Client: How can a small helical protein grip a surface that mixes greasy side chains, charges and exposed backbone, when any polar group it covers must give up water? The target is ClpS, the ATP-dependent Clp protease adapter from Pseudomonas savastanoi pv. phaseolicola, and the design is a 66-residue minibinder.

Target sequence: MHAFSKIRLTFNQDSPQSHEDDAAGIAVQDAKPTLQAPPMYKVVLFNDDYTPMDFVVEVLEVFFNLNRELATKVMLAVHTEGRAVCGLFTRDIAETKAMQVNQYARESQHPLLCEIEKDG

Starting binder: MSVEELAEELKRLYERAVRLAAEGDPEIAEVVIASFGPKIAFGSKDPEYWRRLIRQAESLLRVLRR

Computed backbone of the complex, before any changes:
Amino acid sequence: MHAFSKIRLTFNQDSPQSHEDDAAGIAVQDAKPTLQAPPMYKVVLFNDDYTPMDFVVEVLEVFFNLNRELATKVMLAVHTEGRAVCGLFTRDIAETKAMQVNQYARESQHPLLCEIEKDG
Amino acid sequence: MSVEELAEELKRLYERAVRLAAEGDPEIAEVVIASFGPKIAFGSKDPEYWRRLIRQAESLLRVLRR
Repeated sequence: MHAFSKIRLTFNQDSPQSHEDDAAGIAVQDAKPTLQAPPMYKVVLFNDDYTPMDFVVEVLEVFFNLNRELATKVMLAVHTEGRAVCGLFTRDIAETKAMQVNQYARESQHPLLCEIEKDG
Repeated sequence: MSVEELAEELKRLYERAVRLAAEGDPEIAEVVIASFGPKIAFGSKDPEYWRRLIRQAESLLRVLRR
């Protein structure tokens, strides 16, 4: 069993709001990649010896919309594996989530660390 | 409290957490064992080591009791 170390939360990339078949795009794909999904980022929590387990569960429930059971499994995975993925998002959203978690942790006087990592 | 008393308190909380987790989801119980078991077996002469583990076990019990 490896469920907690392999939490796979897939968050769909935002659908391109621009026109999906802007096929008249220029010959250079990098100049107008209107149909290409943006890169995704993992949001990762790291273990420490001081942040209470129930605080980590609260973070997972509030910022990542995990239910109590899944949040508990992810929190325990942080402790057993040293780190765990909380979710997968576009870069802007992942950065915002990490910032919000870190700020909330510091305001609550906890050293909990949240960072993002490019997926793939 | 002495290190021995702290270790005994942690073991009591740990055993309770394993029982509660197993009543809900046996997979959670297995992870609780993996999280605390090695740390209890490793041990320490530092009372703060045990106090930190006790606080974590108490926090875990709050999660498991809902």

Consultant: All the structures and outcomes here are computed predictions, and none is an experimental measurement. Each variant carries replacements in the binder and is compared with the parent, the best design up to that point.

Client: What does Ile28Lys do in helix 2?

Consultant: Predicted affinity falls. Ile28 rests against the target's Lys73, and the variant has no reliably modelled bound arrangement. A plausible reading is that lysine trades a nonpolar contact for repulsion between positive charges.

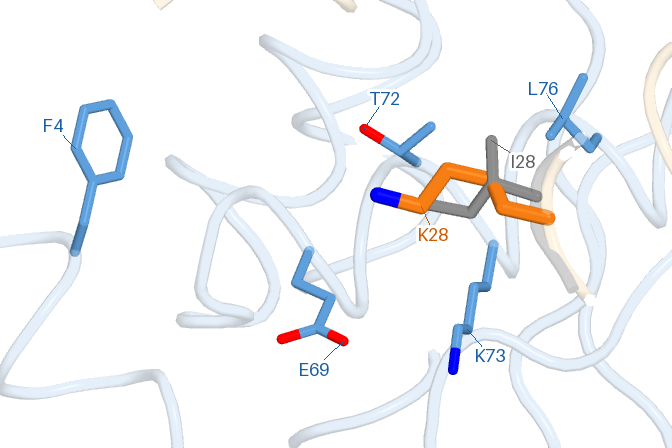
Ile28Lys near target Thr72, Lys73 and Leu76, with the old side chain gray, the new one orange and target residues blue. Only one of the repeated predictions is pictured each time, with dashes for its possible hydrogen bonds; a bond that most other predictions lack is treated as absent in the text.

Client: And Ser59Arg, in helix 3?

Consultant: Predicted binding is weaker. Ser59 lies against target Pro52 and Met53, hydrogen bonding to the backbone of Met53 and Asp54 and to the Asp54 side chain. The variant's placement is uncertain, but arginine is probably too long to make those close bonds.

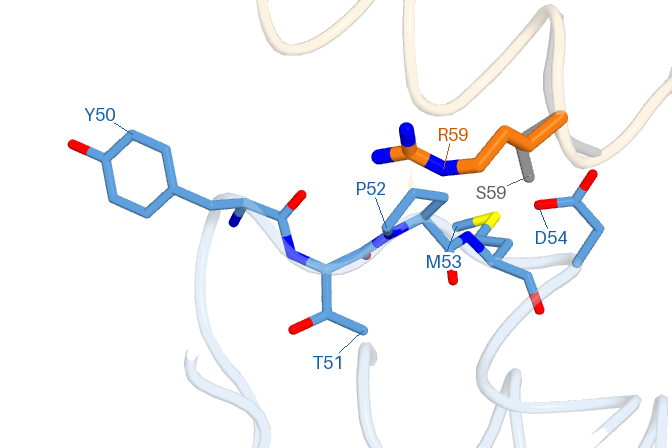
Ser59Arg laid onto the parent's pose, beside target Pro52, Met53 and Asp54.

Client: What about Ser59His?

Consultant: It lowers predicted affinity. Histidine can form hydrogen bonds, but its ring presumably cannot fit where the serine hydroxyl meets the target backbone. No dependable pose is available to check that.

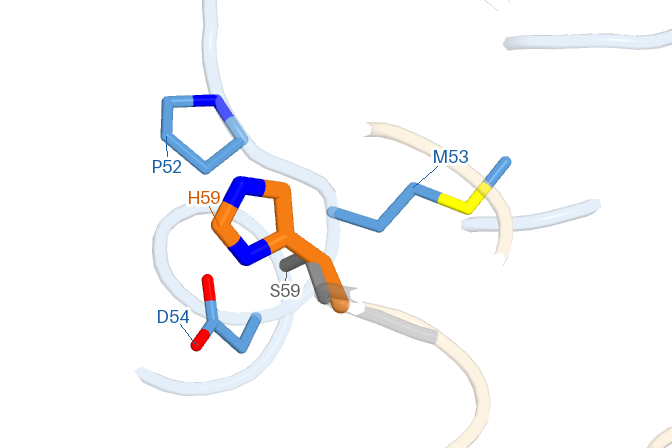
Ser59His with target Pro52, Met53 and Asp54.

Client: How does Ser59Met fare?

Consultant: Binding is predicted to weaken, and the complex is again poorly defined. Methionine is flexible, but it has no hydroxyl, so it likely forfeits serine's hydrogen bonds.

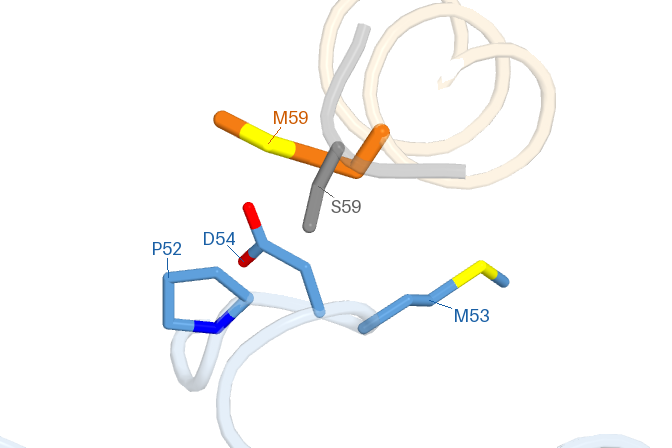
Ser59Met beside target Pro52, Met53 and Asp54.

Client: What happens with Gly24Lys, in helix 1?

Consultant: Predicted affinity rises sharply, and this variant becomes the parent. Gly24 has no consistent contact with the target, and lysine only grazes target Glu69. Charge attraction or a steadier helix might contribute, but the contacts do not explain so large a gain.

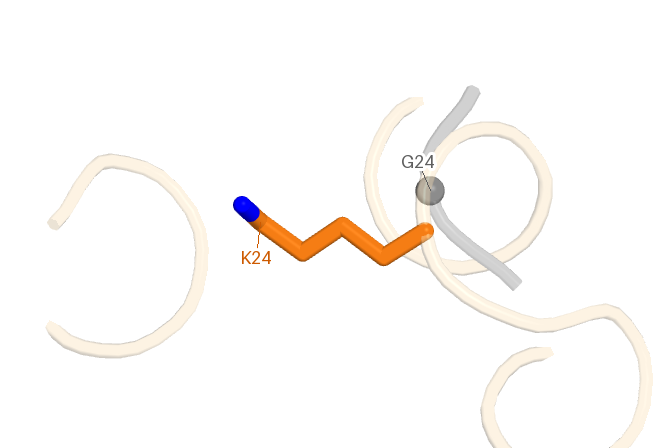
Gly24Lys, with no target residue near enough to be drawn.

Client: With Lys24 in place, what does Ser59Asp do?

Consultant: Predicted binding is much weaker, with no trustworthy pose. Serine hydrogen bonds to target Asp54, whereas aspartate would bring a negative charge up to that carboxylate. Repulsion may therefore compound the loss of the hydroxyl.

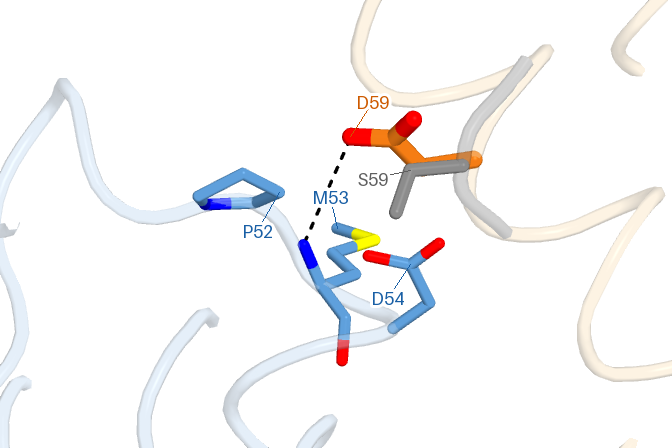
Ser59Asp next to target Pro52, Met53 and Asp54.

Client: And Asp25Ala/Arg52Leu/Ser59Arg together?

Consultant: Predicted affinity falls steeply. In the parent, the loop residue Asp25 forms a salt bridge with target Lys73, though it also sits near the like-charged Glu69, and Arg52 in helix 3 leans on target Tyr50. The variant cannot be placed reliably. Ser59Arg is a suspect, being unfavorable alone, but the other replacements may add to the loss.

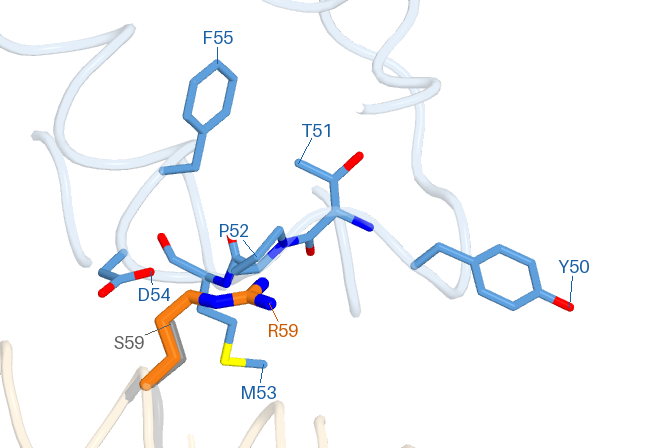
Ser59Arg from the combined variant, laid onto the parent's pose near target Tyr50, Met53 and Asp54.

Client: How about Ala34Asn/Gln56Leu/Val63Asp?

Consultant: Expected binding is far weaker, and no convincing complex emerges. Ala34 in helix 2 only brushes target Thr80. In helix 3, Gln56 hydrogen bonds to the backbone of target Thr51 and Met53, while Val63 nestles against target Asp54, Val57 and Thr72. Leucine's side chain cannot make those bonds, and aspartate would put a charge in a partly greasy, already acidic spot. Either could matter, but their effects are not separated.

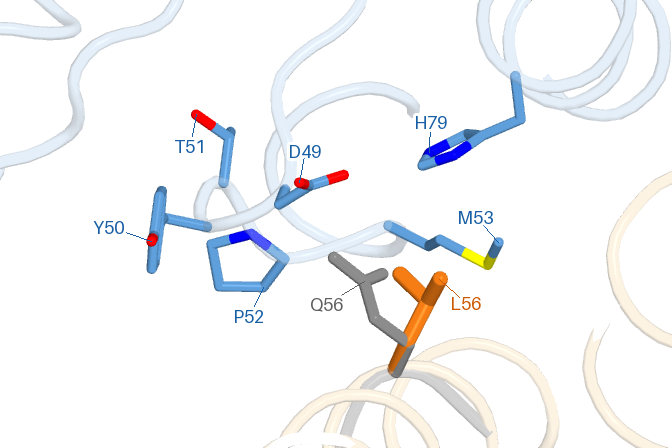
Gln56Leu laid onto the parent's pose, with target Asp49, Thr51, Met53 and His79.

Client: What comes of Ile28Leu/Val31Gly/Arg52Ile?

Consultant: Predicted binding is stronger, and all three replacements carry forward. Leu28 keeps isoleucine's contacts with target Thr72 and Lys73. Val31 in helix 2 presses on target Leu76, whereas glycine merely skims it and target Phe4 and Thr80. Position 52 shifts from target Tyr50 to Asp49.

Elsewhere, binder Ser35 gains a hydrogen bond to the backbone of target Leu76, and binder Gln56 gains one to that of target Asp49, while binder Val32 loses its packing against Leu76. Less bulk at position 31 may let the helices settle differently, though no single replacement can be credited.

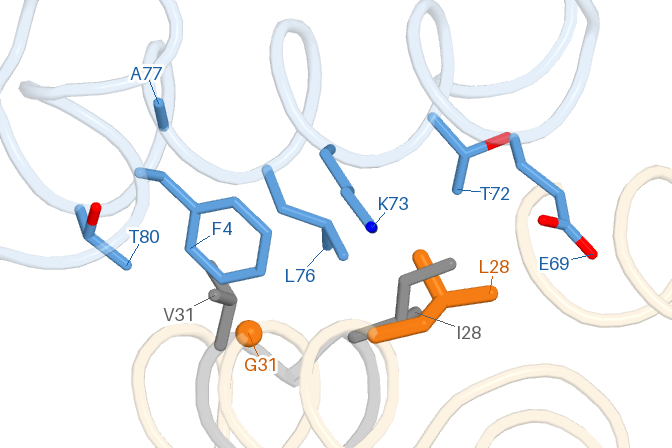
Ile28Leu and Val31Gly among target Phe4, Thr72, Lys73, Leu76 and Thr80.

Client: What does Gln56His do to this parent?

Consultant: Predicted affinity is about unchanged, so Gln56 stays. Histidine keeps the bond to the target's Asp49 backbone and the packing against Met53. It loses the backbone bonds to target Thr51 and Met53 but gains contact with target His79, which may compensate.

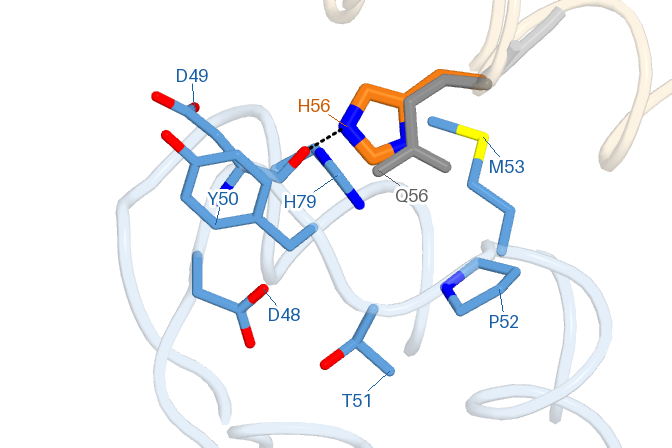
Gln56His with target Asp49, Thr51, Met53 and His79.

Client: And Val32Met, in helix 2?

Consultant: There is a large fall in predicted affinity. Val32 now makes only glancing contact with target Leu76, but light contact need not mean spare room. The longer methionine may crowd the interface or disturb the binder's own packing; without a credible pose, the cause stays open.

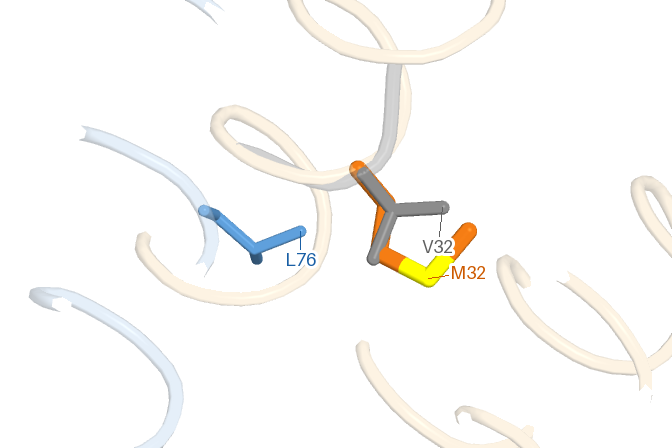
Val32Met beside target Leu76.

Client: What about Ser35Val, along the same helix?

Consultant: Predicted binding is much stronger, making this the new parent. Serine's hydrogen bond to the backbone of target Leu76 gives way to valine packing against Leu76 and His79 of the target. Covering those side chains with a compact nonpolar group is probably worth more than a bond that water could also supply.

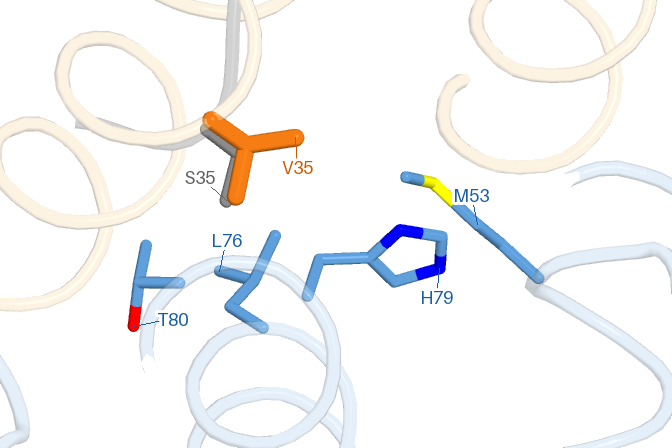
Ser35Val among target Met53, Leu76, H­is79 and Thr80.

Client: How does Ser59Leu compare?

Consultant: Predicted affinity drops a long way. Leucine touches target Pro52 and Asp54 but makes none of serine's hydrogen bonds. Binder Ile52 also loses contact with target Asp49 and Tyr50, and binder Gln56 loses its bond to the Asp49 backbone. The added bulk seems to unsettle helix 3 beyond the replaced position.

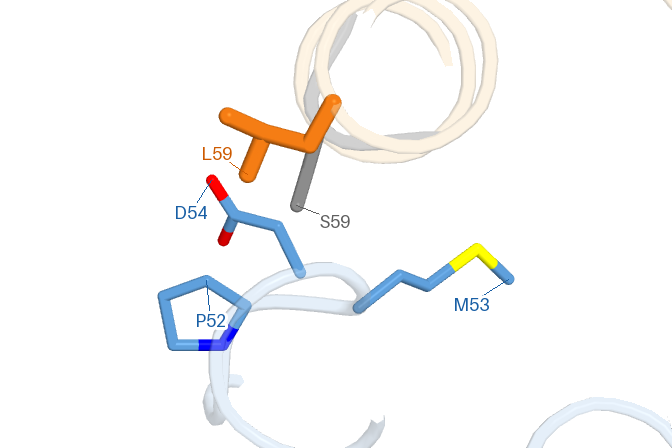
Ser59Leu against target Pro52, Met53 and Asp54.

Client: And Ser59Tyr?

Consultant: Modelled binding is far weaker. Tyrosine lies against target Pro52, Met53 and Asp54, but the hydrogen bonds vanish. Binder Leu60 comes away from target Met53, while binder Glu27 gains packing against target Lys73. Packing apparently cannot stand in for the small hydroxyl here.

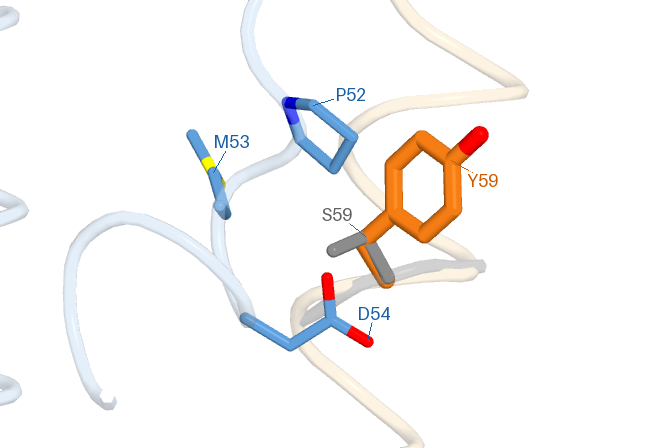
Ser59Tyr with target Pro52, Met53 and Asp54.

Client: What is the effect of Ala34Arg?

Consultant: Predicted binding stays much the same, and the parent keeps alanine. Ala34 brushes target Met1, His2 and Thr80, while arginine brushes only Thr80. Binder Glu27 picks up packing against target Lys73 with no evident benefit. Position 34 probably sits at the rim, where a long side chain can reach into water.

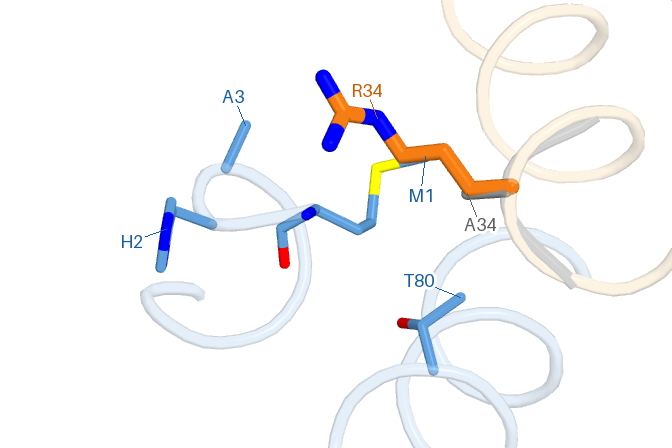
Ala34Arg near target Met1, His2, Ala3 and Thr80.

Client: What about Leu28Ile/Glu30Arg/Val35Glu, all in helix 2?

Consultant: Predicted affinity falls greatly. Ile28 retains contact with target Thr72 and Lys73 and adds Glu69, while position 30 has no lasting target contact either way. Glu35 meets target Met53 and His79 and hydrogen bonds to the latter, but gives up Leu76. Binder Glu27 gains packing against target Lys73, and the backbone of binder Arg66 bonds to target Arg68. The cost of partly burying a charge at position 35 may outweigh these gains, although that replacement is not isolated.

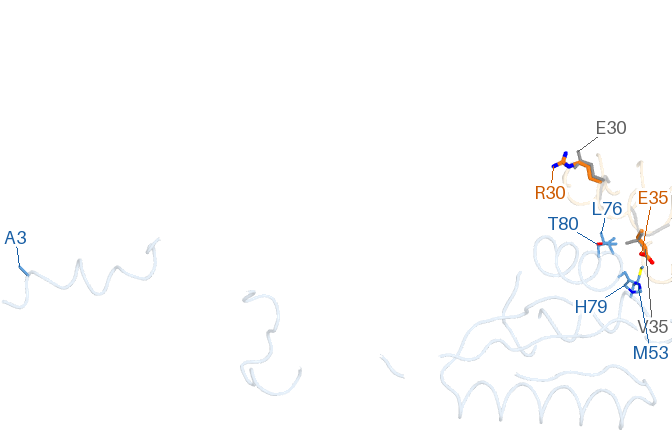
Val35Glu and Glu30Arg, with target Met53, Leu76, His79 and Thr80.

Client: Which design is best overall?

Consultant: The one carrying Gly24Lys/Ile28Leu/Val31Gly/Ser35Val/Arg52Ile. Its predicted binding is far stronger than the starting binder's, and its interface is modelled with confidence.

Final sequence: MSVEELAEELKRLYERAVRLAAEKDPELAEGVIAVFGPKIAFGSKDPEYWRILIRQAESLLRVLRR

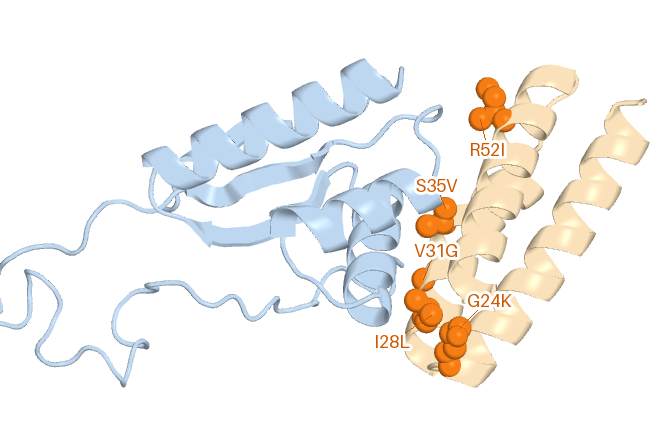
The whole final complex, with the target pale blue, the binder pale orange and side chains that differ from the start as orange spheres.

Client: So what does this target want from a binder?

Consultant: The predictions favor precise hydrogen bonds surrounded by compact nonpolar packing. In helix 3, that means a small hydroxyl, Ser59, at the target's Met53 and Asp54, and glutamine or histidine at position 56 to reach the neighboring loop backbone. Around them, binder Phe36 and Leu60 cover target Met53, binder Ile52 meets target Asp49 and Tyr50, and binder Val63 sits against target Asp54, Val57 and Thr72.

In helix 2, they favor valine at 35 against target Leu76 and His79, and an aliphatic side chain at 28 against target Thr72 and Lys73. Binder Asp25 and Glu27 pair with that lysine's charge, as binder Arg62 does with target Asp54. Lysine at 24 is favored for reasons that remain unclear, while Leu28, Gly31 and Ile52 are supported only as a group.

They disfavor larger or charged residues at 59, lysine at 28, methionine at 32 and, less certainly, acidic residues at 35 or 63 and leucine at 56. Each hydrogen bond needs judging in its setting: trading serine for a nonpolar side chain raises predicted affinity at position 35 and lowers it at 59.